Scientist: The target is a DUF1367 family protein from unclassified Caudoviricetes, possibly a single domain: MKVSVIKQHGGVLIPANESEAERMKRFKTGEGYEVEIKQIRNYKFHQKVFAFLNFCFEYHVSRLDCAVHERQFEVFRDELTVNAGYYDEFWTMKGTLRIEAKSISYANMSQEDFEHYYNSLINAAIKLVFNNTKDQSIINQLYAFF

The starting minibinder is: EEEYTEEEEESMDLAFKIADLFEEMFRILKQLRRVKRTGEGVEELREMIKKLREQVESFAKKFGDYKGEIDVSELANAFFGVLDEVEEAIQ

Where do they meet?

Colleague: The binder's first and third helices and the loop around Ile70 cover a helical target surface. Its hydrophobic patch includes the target's Phe52, Phe55, Tyr59, Ile122, Ile126 and Phe130, bordered by polar residues such as Lys48, Glu58 and Asn119. Every structure and binding verdict here is computed, not measured. Each step alters the incumbent, the best design so far. Mutated residues are always the binder's, and the partners they touch are the target's.

Scientist: What about tyrosine in place of Ala15, lysine in place of Glu69 and isoleucine in place of Val82? Ala15 touches Phe45, Glu69 hydrogen-bonds to His116 and Asn119, and Val82 meets Tyr59.

Colleague: Predicted affinity falls, so the starting design stays. The complex is too uncertain to read contacts from, leaving the cause open.

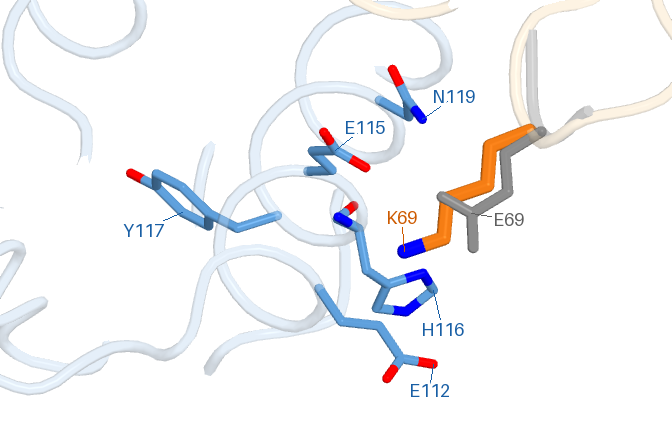
Lysine in place of Glu69, overlaid on the earlier pose near His116 and Asn119, with the old side chain gray, the new one orange and target residues blue. Dashes in these pictures mark polar contacts in a single prediction; the text counts only contacts that most of the models share.

Scientist: And isoleucine in place of Val82, beside Tyr59, with phenylalanine in place of Val86, which has no lasting partner?

Colleague: This is expected to be a much stronger binder, and becomes the incumbent. Ile82 reaches Phe55, Tyr59 and Phe130, while Phe86 lies against Phe55 and Tyr59. Larger hydrophobic side chains probably cover the aromatic patch better, though the credit is shared.

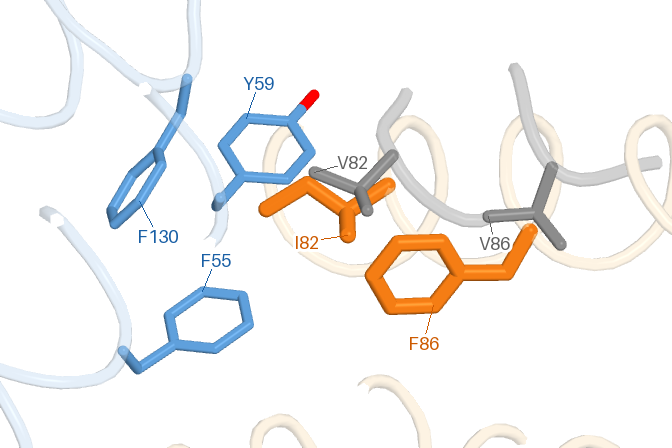
Isoleucine in place of Val82 and phenylalanine in place of Val86, with Phe55, Tyr59 and Phe130.

Scientist: Next come glycine in place of Phe22, methionine in place of Phe26 and alanine in place of Glu85. Phe22 touches Phe52, Phe55 and Phe130; Phe26 meets Asn54, Phe55 and Glu58; Glu85 bonds to Tyr59 and Arg63.

Colleague: The variant is predicted to bind more weakly. Met26 keeps the same partners, but Gly22 only grazes Phe55 and Ala85 loses its polar bonds. The missing central ring and those bonds are plausible causes.

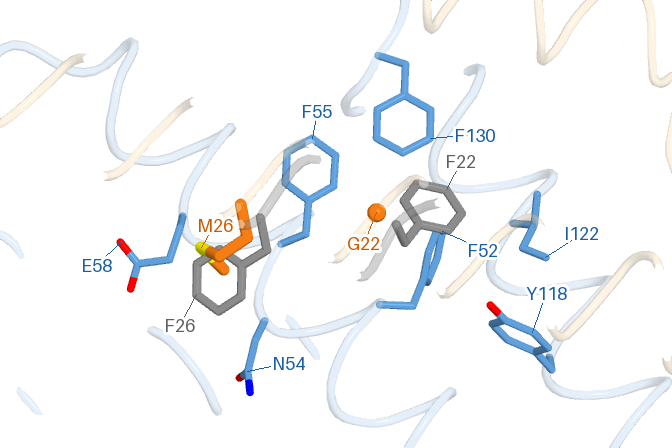
Methionine in place of Phe26 and glycine in place of Phe22, with Phe52, Phe55, Glu58 and Phe130.

Scientist: Suppose we put lysine in place of Arg33, leucine in place of Glu69 and leucine in place of Ile82. Arg33 pairs with Glu58, Glu69 bonds to His116 and Asn119, and Ile82 sits on the aromatic patch.

Colleague: Predicted affinity is about unchanged, so the incumbent holds. Lys33 retains the salt bridge, and Leu82 the aromatic contacts. Leu69 still touches both partners and keeps a backbone hydrogen bond to Asn123, suggesting that the glutamate's side-chain bonds are dispensable.

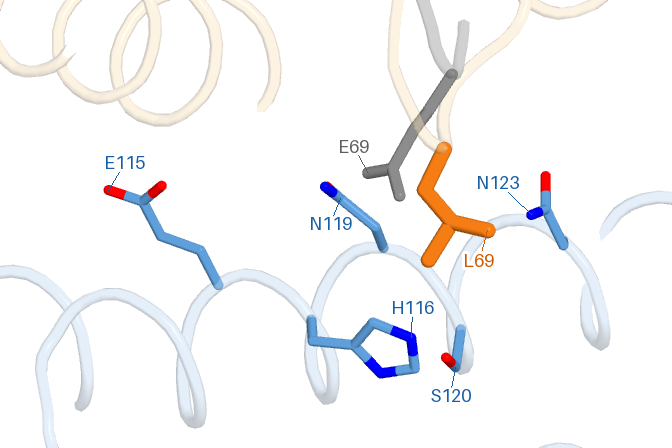
Leucine in place of Glu69, with His116, Asn119 and Asn123.

Scientist: How about glutamate in place of Ala19, proline in place of Glu69 and arginine in place of Ile82? Ala19 touches Lys48 and Tyr118, Glu69 bonds to His116, Asn119 and Asn123, and Ile82 contacts the aromatics.

Colleague: Together they are expected to reduce affinity sharply. No reliable arrangement emerges. Burying charge may be costly, and proline could distort the loop.

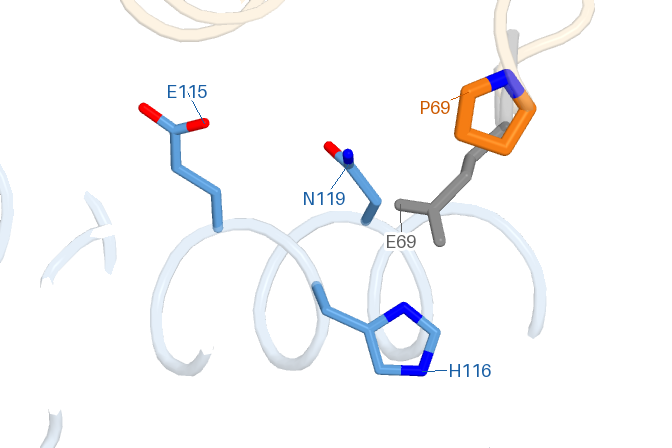
Proline in place of Glu69, overlaid on the earlier pose near His116 and Asn119.

Scientist: Take aspartate in place of Ser11, histidine in place of Met25 and tyrosine in place of Ile70. Ser11 brushes Glu115, Met25 touches Phe55, and Ile70 rests against Asn119 and Ile122.

Colleague: That design is far inferior by the score, and its placement is uncertain. Repulsion from Glu115, a polar ring against Phe55 or crowding at the loop could each contribute.

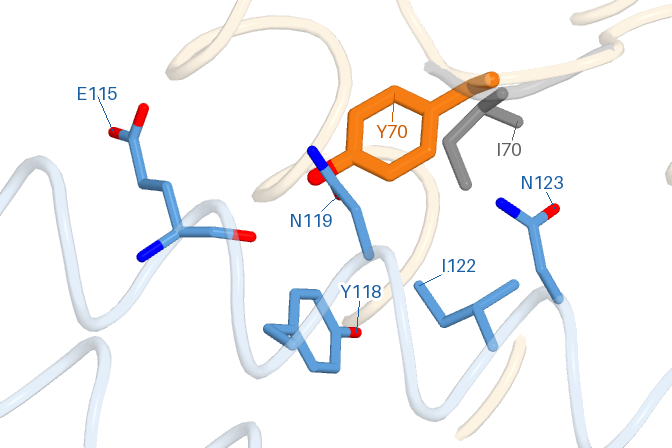
Tyrosine in place of Ile70, overlaid on the earlier pose near Asn119 and Ile122.

Scientist: What follows from lysine in place of Glu2, lysine in place of Glu9 and leucine in place of Ile82? Glu2 skims Arg41, Glu9 has no regular partner, and Ile82 touches Phe55, Tyr59 and Phe130.

Colleague: Predicted affinity rises, and all three carry forward. Lys2 forms a salt bridge with Glu112, Lys9 finds no partner, and Leu82 keeps the same neighbors. Better charge matching may explain it, although the binder's Glu8 now approaches Glu112 and its Glu85 loses the bridge to Arg63.

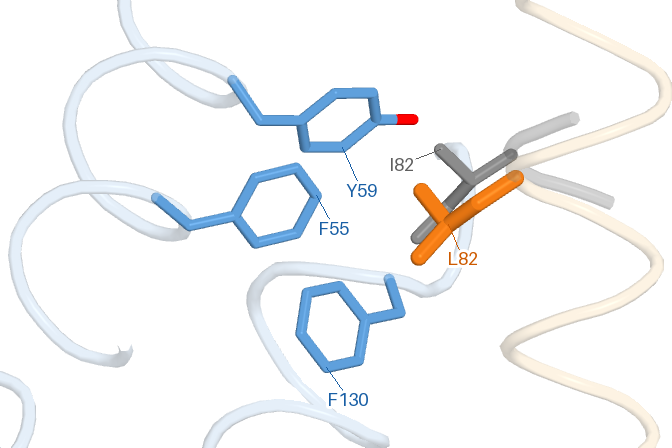
Leucine in place of Ile82, with Phe55, Tyr59 and Phe130.

Scientist: Consider tyrosine in place of Ile70, against Asn119 and Ile122, plus isoleucine in place of Phe86, against Phe55 and Tyr59.

Colleague: A much weaker binder is expected, with no dependable docking. Both designs containing Tyr70 fare badly, hinting at limited room, but losing the Phe86 ring could matter too.

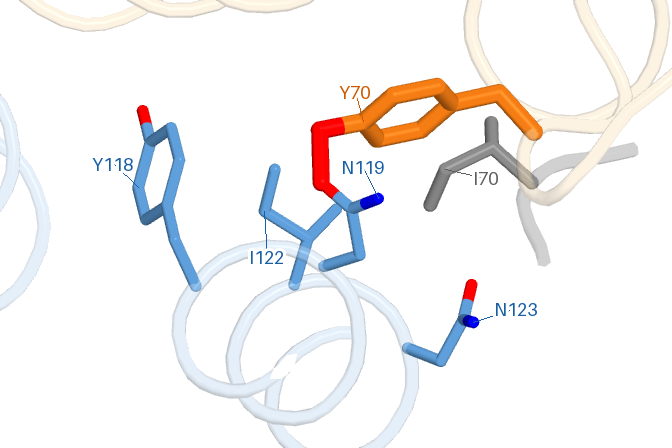
Tyrosine in place of Ile70, with Tyr118, Asn119, Ile122 and Asn123.

Scientist: Now there's tryptophan in place of Phe26, threonine in place of Glu69 and valine in place of Leu75. Phe26 meets Asn54, Phe55 and Glu58; Glu69 bonds to His116 and Asn119; Leu75 touches Ile122 and Ile126.

Colleague: Predicted affinity falls steeply. Trp26 adds contact with Ala51 and a hydrogen bond to Glu58, but Thr69 loses His116 and Val75 scarcely reaches either isoleucine. The lost packing may outweigh the additions.

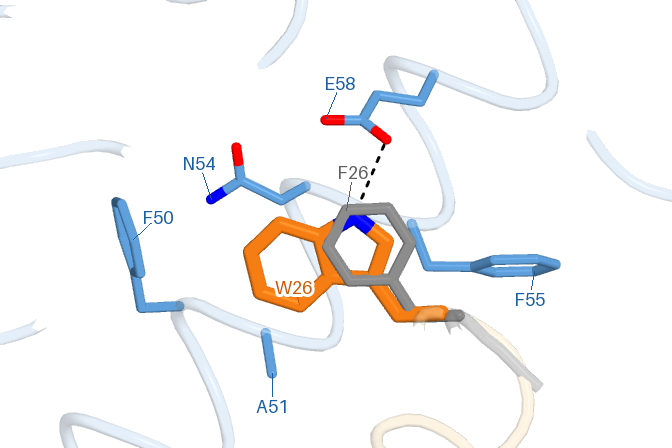
Tryptophan in place of Phe26, with Ala51, Asn54, Phe55 and Glu58.

Scientist: What of asparagine in place of Ala15, methionine in place of Phe22 and lysine in place of Ile70? Ala15 touches Phe45 and Tyr118, Phe22 sits among the target's phenylalanines, and Ile70 meets Asn119 and Ile122.

Colleague: It is predicted to bind far more weakly, and the binder's position is unresolved. Polar groups in hydrophobic surroundings and the loss of a ring are both plausible costs.

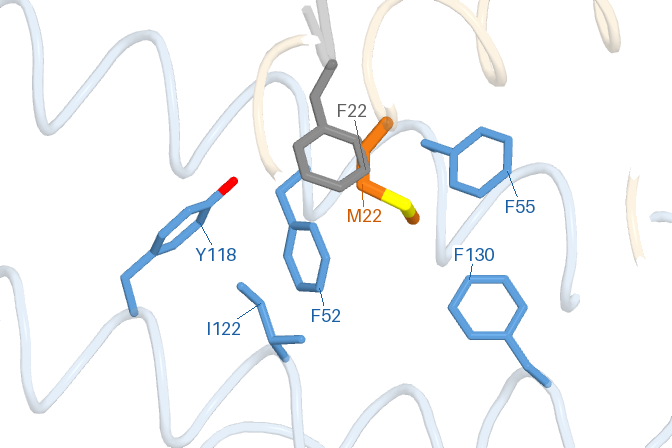
Methionine in place of Phe22, with Phe52, Phe55 and Phe130.

Scientist: And arginine in place of Lys2, with phenylalanine in place of Glu23? The old residues form salt bridges with Glu112 and Lys48, respectively.

Colleague: The pair is expected to reduce affinity greatly. Arg2 hardly meets Glu112 despite retaining the charge, and Phe23 merely brushes Ala51. Both bridges disappear with little in return, which likely explains the drop.

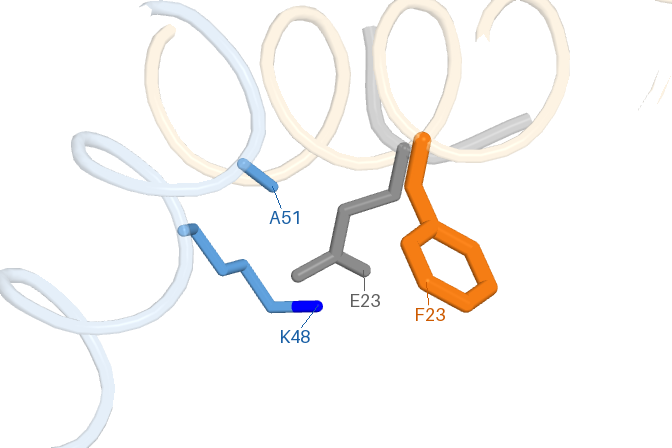
Phenylalanine in place of Glu23, with Lys48 and Ala51.

Scientist: Then comes glutamine in place of Glu74, which touches Ile126, and lysine in place of Leu82, which touches Phe55, Tyr59 and Phe130.

Colleague: By the score it is far inferior, and no trustworthy complex appears. As with arginine earlier, a charge at 82 probably suits the aromatic patch poorly, though neither is tested alone.

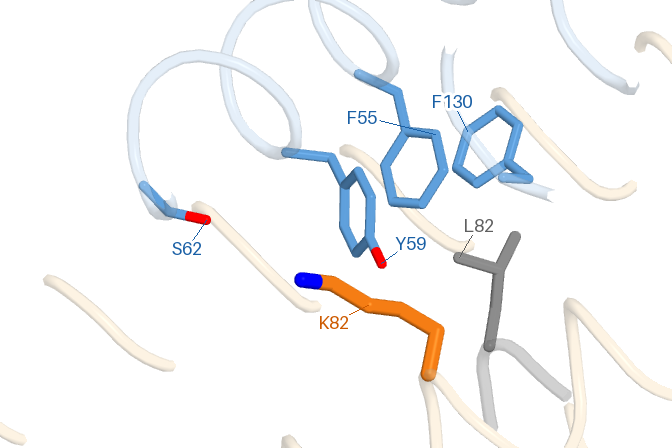
Lysine in place of Leu82, with Phe55, Tyr59 and Phe130.

Scientist: How does methionine in place of Glu8 fare alongside tyrosine in place of Glu23? Glu8 lies near the like-charged Glu112, and Glu23 pairs with Lys48.

Colleague: Predicted affinity falls a long way. Met8 has no steady partner, and Tyr23 rests on Ala51. The repulsion goes, but so do the bridges from 23 to Lys48 and from the binder's Lys2 to Glu112. Again, those charge pairs seem valuable.

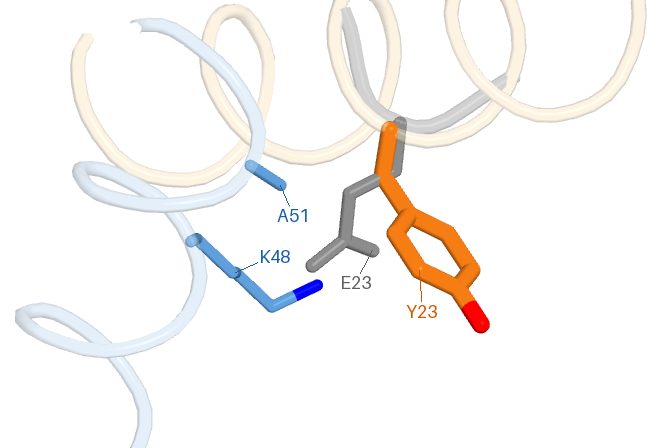
Tyrosine in place of Glu23, with Lys48 and Ala51.

Scientist: What about leucine in place of Phe16, which touches Phe45 and Lys48, and valine in place of Ala78, which currently lacks a consistent contact?

Colleague: This design is predicted to bind more tightly and takes over as incumbent. Val78 contacts Ile126 and Phe130, while Leu16 only skims Lys48. Filling space at 78 may outweigh the lost packing, including that of the binder's Leu75 against Ile126, but the mutations aren't separated.

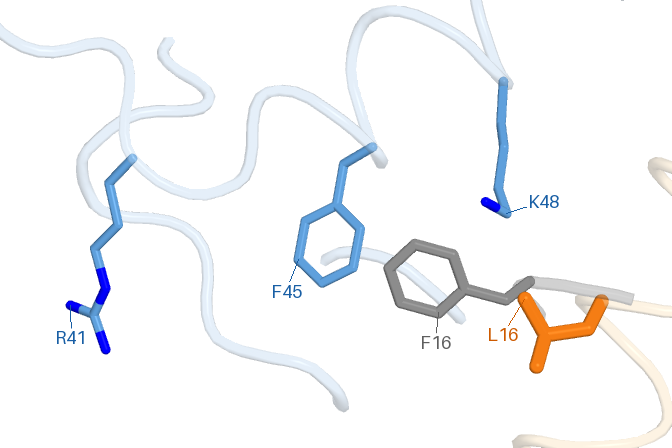
Leucine in place of Phe16, with Arg41, Phe45 and Lys48.

Scientist: Suppose we use threonine in place of Phe26, beside Asn54, Phe55 and Glu58, and isoleucine in place of Leu82, on the aromatic patch.

Colleague: A weaker binder is expected. Ile82 preserves the contacts, whereas Thr26 makes only glancing ones and loses Glu58. Its small size is the likelier cause.

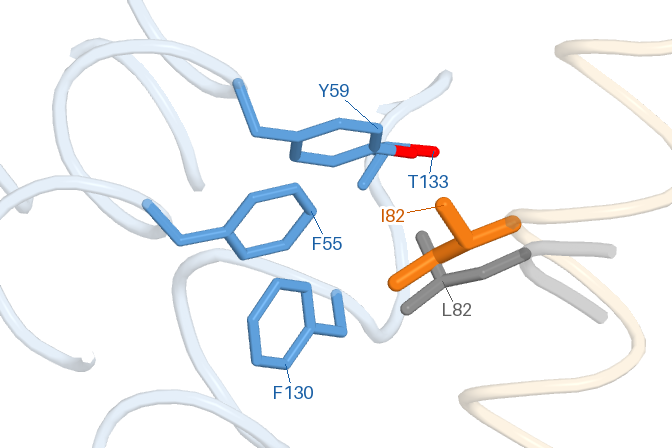
Isoleucine in place of Leu82, with Phe55, Tyr59 and Phe130.

Scientist: And lysine in place of Arg33, which pairs with Glu58, plus glycine in place of Glu74, which touches Ile126 and bridges to Lys134?

Colleague: Predicted affinity falls sharply. Lys33 keeps the salt bridge but loses the packing and the hydrogen bond to Glu58's backbone. Gly74 loses both partners and may loosen the helix. Since Lys33 appeared earlier without a net cost, glycine is the stronger suspect.

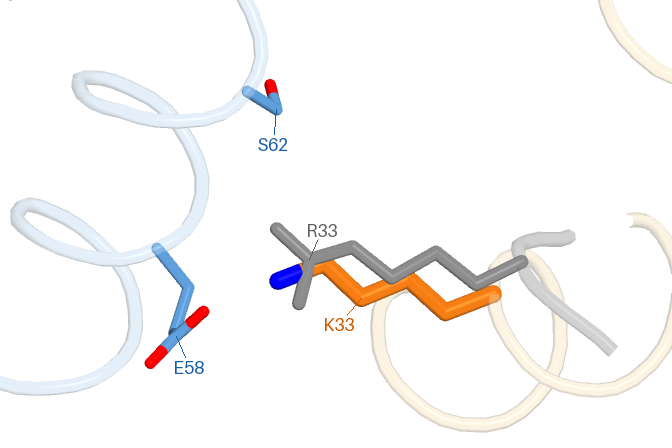
Lysine in place of Arg33, with Glu58 and Ser62.

Scientist: Which design comes out best overall?

Colleague: The one carrying Lys2, Lys9, Leu16, Val78, Leu82 and Phe86, expected to be a much stronger binder than the start: EKEYTEEEKESMDLALKIADLFEEMFRILKQLRRVKRTGEGVEELREMIKKLREQVESFAKKFGDYKGEIDVSELANVFFGLLDEFEEAIQ

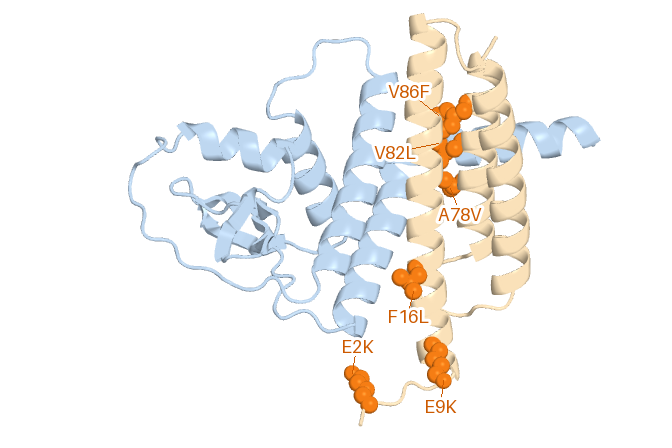
The final complex, with the target pale blue, the binder pale orange and side chains that differ from the start as orange spheres.

Scientist: So what does this target want?

Colleague: The predictions favor hydrophobic coverage of its Phe52, Phe55, Tyr59 and Phe130, using binder phenylalanines at 22, 26 and 86 and leucine or isoleucine at 82. They also favor aliphatic side chains at 70, 75 and 78, near the target's Ile122 and Ile126. Around the edge, they favor pairing the binder's Lys2 with Glu112, Arg33 with Glu58 and Glu74 with Lys134, and keeping Glu23. With every mutation tested in company, single-position lessons remain inferences. Still, the predictions argue against charge at 82, tyrosine or lysine at 70, aromatics at 23, and shrinking 22, 26, 74 or 75.